# Side-chain swaps in an antibody Fv against a ThuA-like domain

The target is a ThuA-like domain-containing protein from Prolixibacteraceae.

Target sequence: MVVTGGHDFDRQAFAGLFDSLEQIVWEELVQPKANQLMLETGFEQYDVLAFYDMFQEISNDEQAAFLKLLEQGKPMLFLHHALVSYQEWDEFQNIVGGRYYDQERYKNTPENGFSTYLHDTNIPVRLLAPEHPVTSGLKDFTLFDEVYGNTWVSPDVTPLLGTNHRESSPIIGWEHTYGASKVIYLQPGHGKSSYENPNYRRLLQNALLYLSK

Starting Fv, with heavy (HC) and light (LC) chains each numbered sequentially: VH: DVQLQESGPSLVKPSQTLSLTCSVTGDKISRNAWSWIRKFPGNRLEYMGYVAFGDETDYNPSLKSRISITRDTSKNQYYLDLNSVTTEDTATYYCANSEFDYWGQGTLVTVSA VL: DIVLTQSPATLSVTPGNSVSLSCRASQSVSKYLHWYQQKSHESPRLLIKAATERESGIPSRFSGSGSGTDFTLSINSVETEDFGMYFCQQSFSLNKTFGGGTKLEIK

All structures and binding effects described here are computed, not measured.

## Step 1. CDR-H1 and CDR-L3

HC S30→D / LC F92→M leaves predicted binding about the same, so the starting design remains the parent, the best design so far. The aspartate trades serine's hydrogen bonds to target E104 and R105 for a salt bridge with R105, but sits near the acidic D102 and E104. Attraction and repulsion may cancel. LC M92 keeps the phenylalanine's packing and backbone hydrogen bonds with target R11 and Q12.

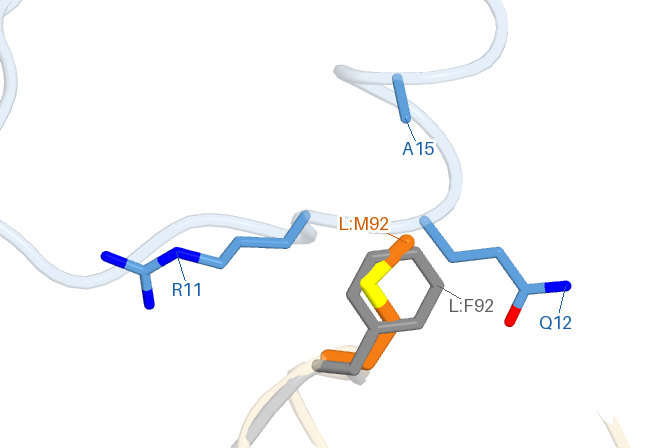
LC F92→M beside target R11, Q12 and A15, with the old side chain gray, the new one orange and target residues blue. Only one of the repeated predictions is pictured each time, with dashes for its possible hydrogen bonds; some don't hold up in repeat predictions, and the text doesn't count them.

## Step 2. CDR-H1 and CDR-H3

HC I29→V / HC S30→T / HC F100→L performs on a par with the parent in silico and is set aside. Threonine retains a hydroxyl and the hydrogen bond to target E104, though the backbone bond to R105 goes, as does the salt bridge from HC R31 to target E57. HC positions 29 and 100 make no lasting target contact before or after.

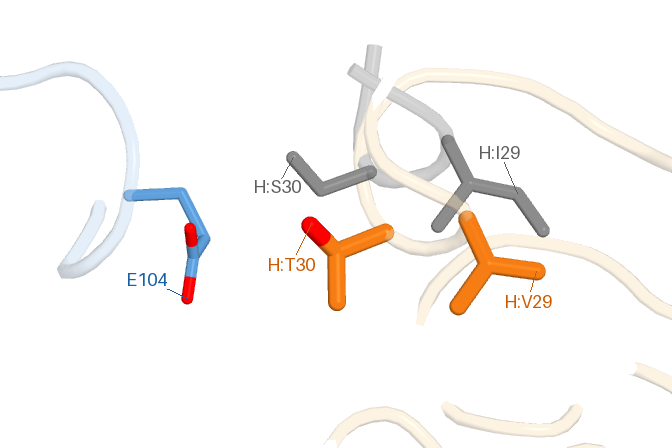
HC S30→T and HC I29→V, shown with target E104.

## Step 3. CDR-H2

HC G54→F is predicted to boost binding and gives a new parent. Glycine only grazes target Y117 and H119, whereas phenylalanine packs against M54, Y100 and Y117 and hydrogen-bonds to Y117 through its backbone. Burying a ring among methionine and tyrosine side chains probably outweighs the losses elsewhere, which include the HC R31 salt bridge and HC F53's packing on target Y117.

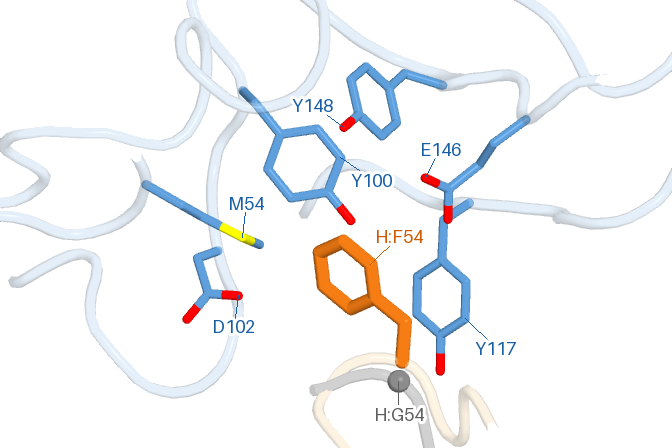
HC G54→F among target M54, Y100, D102, Y117, E146 and Y148.

## Step 4. CDR-H2 and CDR-L1

HC F53→P / LC Y32→H outperforms the parent in silico and replaces it. Proline rests on target F55 as phenylalanine did. Histidine preserves tyrosine's contacts with target R11 and E28 and adds a hydrogen bond to R11. HC F54 now reaches target Y148, and HC D55 takes over hydrogen bonding to target Y117. Proline may shape the loop favorably, but the two swaps' contributions cannot be separated.

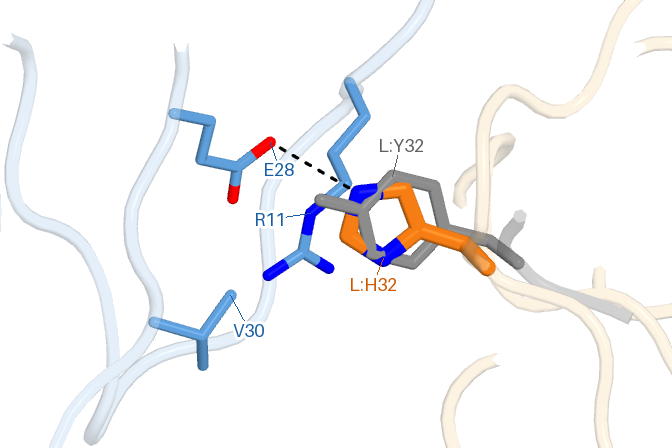
LC Y32→H beside target R11, E28 and V30.

## Step 5. CDR-H1, CDR-H2 and CDR-H3

With HC S30→H / HC Y50→T / HC S98→D, predicted binding holds level and the parent stays. Histidine engages target E104 much as serine does. Threonine gives up tyrosine's packing on target D8, and aspartate loses serine's faint contact with the same residue. That tyrosine packing seems dispensable here.

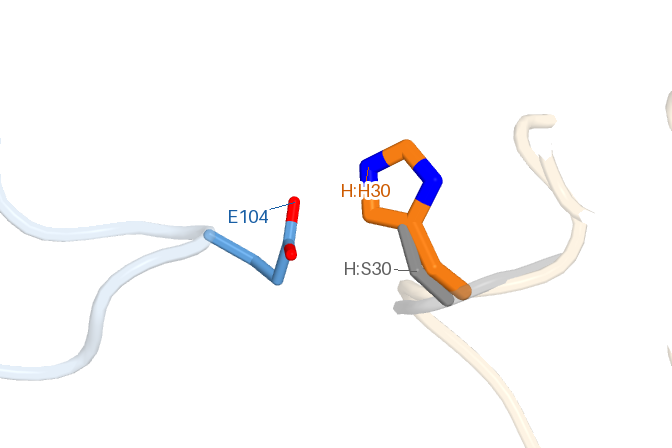
HC S30→H next to target E104.

## Step 6. CDR-H1 and CDR-H2

HC S30→G / HC F54→L underperforms the parent by a wide margin in silico and is dropped. Glycine has no hydroxyl to offer target E104. Leucine still meets target M54, Y100 and Y117, but falls short of V84 and Y148, which the larger ring reaches. A lost hydrogen bond and a less completely filled pocket could both contribute.

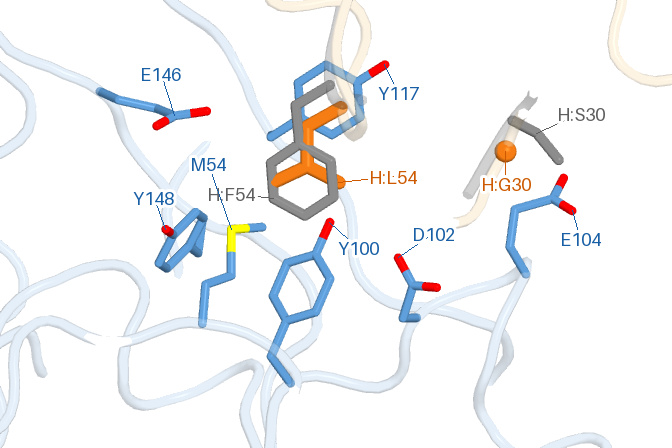
HC F54→L and HC S30→G with target M54, Y100, D102, E104, Y117, E146 and Y148.

## Step 7. CDR-L3

LC S91→E makes no appreciable difference to predicted binding and is not kept. Serine only brushes target R11, while glutamate forms a salt bridge with it. The cost of stripping water from both charges may offset their attraction.

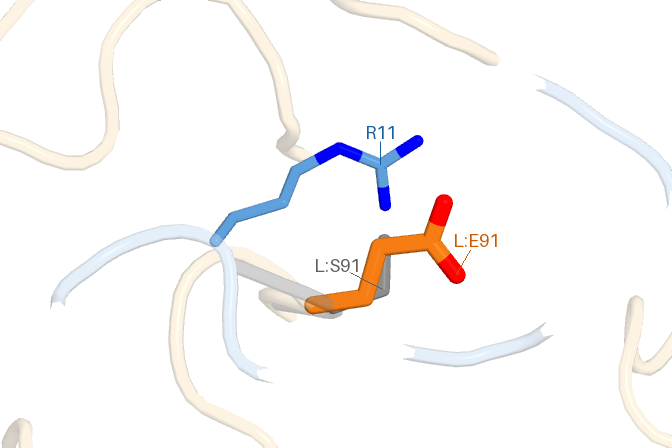
LC S91→E beside target R11.

## Step 8. CDR-H2 and CDR-L1

HC P53→F / HC F54→L / LC H32→W is predicted to diminish binding, so the parent stands. HC F53 spreads from target F55 onto M54, V84 and D102, but HC L54 packs only on target Y117, leaving Y100 and Y148. Tryptophan exchanges histidine's hydrogen bonds for packing on target R11, E28 and V30. The leucine is shared with step 6, which suggests that it is a liability and that a neighboring ring does not make up for it.

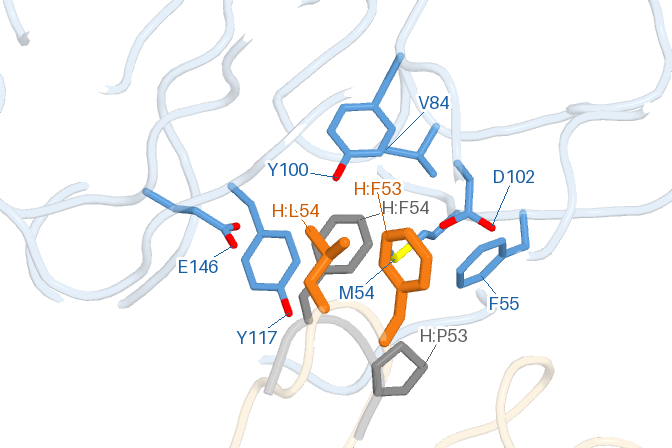
HC F54→L and HC P53→F with target M54, F55, V84, Y100, D102, Y117 and E146.

## Step 9. CDR-H1 and CDR-L3

Predicted binding falls sharply with HC R31→N / LC L94→R, and the variant is discarded. In the parent, HC R31 hydrogen-bonds and packs with target E104 and R105, while LC L94 lies against target D8, F9 and D10. The variant cannot be placed reliably on the target, so its contacts are unknown. Shortening the arginine, putting a charge in leucine's place, or both may be responsible.

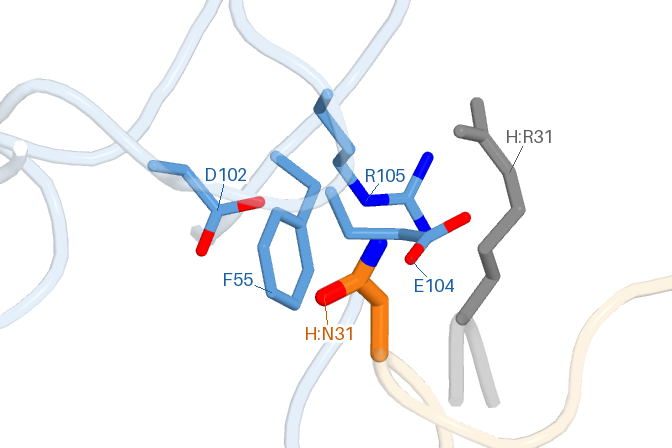
HC R31→N, with the variant laid onto the parent's pose, near target F55, D102, E104 and R105.

## Step 10. CDR-H2

HC D55→W / HC E56→S heavily underperforms in silico, leaving the parent in place. The original aspartate hydrogen-bonds to target Y117 and, through its backbone, H119; the glutamate bonds to H190. Their replacements merely skim target H119. Carboxylates accept hydrogen bonds well from tyrosine and histidine, a role that a bulky indole and a short serine apparently fail to fill.

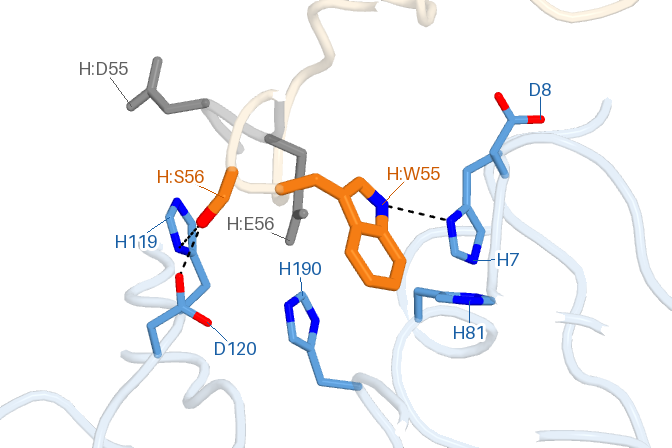
HC D55→W and HC E56→S, with the parent laid onto the new pose, near target H7, D8, H81, H119, D120 and H190.

## Step 11. CDR-H1, CDR-H3 and CDR-L1

HC S30→T / HC S98→R / LC H32→W is predicted to boost binding and becomes the parent. Where HC S98 scarcely meets target D8, arginine forms a salt bridge with it, packs along G6 to D8 and hydrogen-bonds to the G6 backbone. Tryptophan gives up histidine's hydrogen bonds but covers target R11, E28 and V30. Threonine holds target E104 and adds a backbone bond to R105, and HC R31 regains its salt bridge with target E57.

The arginine's length and charge suit this site, but no swap here is tested alone. The tryptophan's presence in this variant does suggest that step 8's loss arose in CDR-H2.

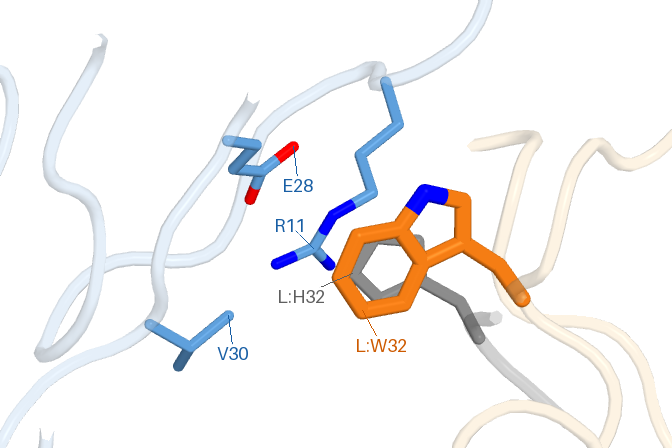
LC H32→W against target R11, E28 and V30.

## Step 12. CDR-H2

HC F54→G is predicted to diminish binding greatly and is not adopted. All of the ring's packing on target M54, V84, Y100, Y117 and Y148 disappears, leaving a backbone hydrogen bond to Y117. HC D55 also loses its bond to that tyrosine. Together with step 3, this single swap marks the phenylalanine as an anchor in the modelled interface.

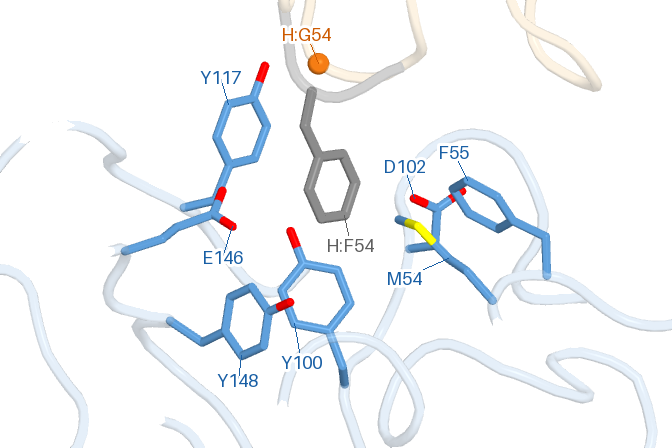
HC F54→G with target M54, F55, Y100, D102, Y117, E146 and Y148.

## Step 13. CDR-L1 and CDR-L3

LC W32→Y / LC S93→Q / LC K96→T underperforms in silico, and the parent is retained. Tyrosine hydrogen-bonds to target E28 but packs only on R11. Glutamine turns a marginal contact into a hydrogen bond with target Q12. Threonine forfeits lysine's salt bridge with target D8, and HC R98 loses contact with target G6 and H7. The weaker hold around D8 and the smaller ring are both plausible causes.

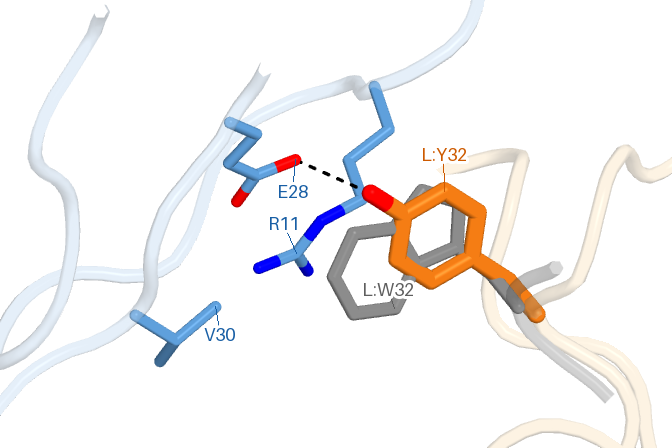
LC W32→Y beside target R11, E28 and V30.

## Step 14. CDR-H2 and CDR-L1

A large drop in predicted binding follows HC E56→N / LC Q27→L, and neither swap is kept. Asparagine packs on target H119 and H190, but hydrogen-bonds to H119, whereas glutamate bonds to H190. LC position 27 is at the fringe of target Q12 with either residue. Losing the carboxylate is the likelier cause, consistent with step 10, although the contacts do not fully explain so large a drop.

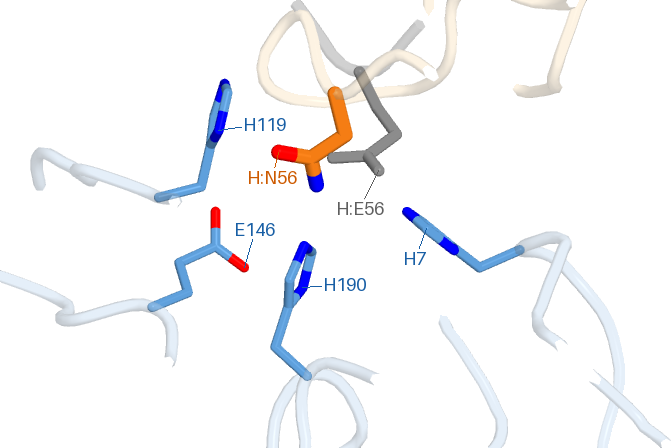
HC E56→N among target H7, H119, E146 and H190.

## The resulting design

The best design comes from step 11 and carries HC S30→T / HC F53→P / HC G54→F / HC S98→R / LC Y32→W. It far outperforms the starting design in silico, with a confidently predicted interface.

Final sequence: VH: DVQLQESGPSLVKPSQTLSLTCSVTGDKITRNAWSWIRKFPGNRLEYMGYVAPFDETDYNPSLKSRISITRDTSKNQYYLDLNSVTTEDTATYYCANREFDYWGQGTLVTVSA VL: DIVLTQSPATLSVTPGNSVSLSCRASQSVSKWLHWYQQKSHESPRLLIKAATERESGIPSRFSGSGSGTDFTLSINSVETEDFGMYFCQQSFSLNKTFGGGTKLEIK

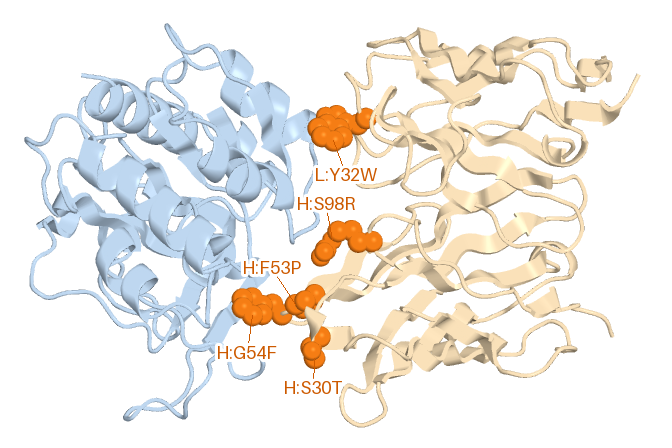
The whole final complex, with the target pale blue, the binder pale orange and side chains that differ from the start as orange spheres.

## What this target wants from a binder

The predictions most clearly favor a large aromatic side chain at HC 54, filling the pocket of target M54, V84, Y100, Y117 and Y148. Glycine is much poorer there, and both leucine variants underperform. The remaining preferences rest mostly on combined swaps. Around that anchor, they point to proline at HC 53 and to acidic residues at HC 55 and 56, facing target Y117 and H190.

Near target D8, the favored design has positive charges at HC 98 and LC 96 and leucine at LC 94. It spreads a tryptophan at LC 32 over target R11, E28 and V30, while LC 92 grips target R11 and Q12 through its backbone and appears to tolerate methionine. Beside target E104 and R105, it uses arginine at HC 31 and a polar residue at HC 30, where several serve.

The predictions argue against shrinking HC F54, removing the acidic pair beside it, or replacing HC R31 and LC L94 together. An added salt bridge, as at LC 91, need not improve predicted binding.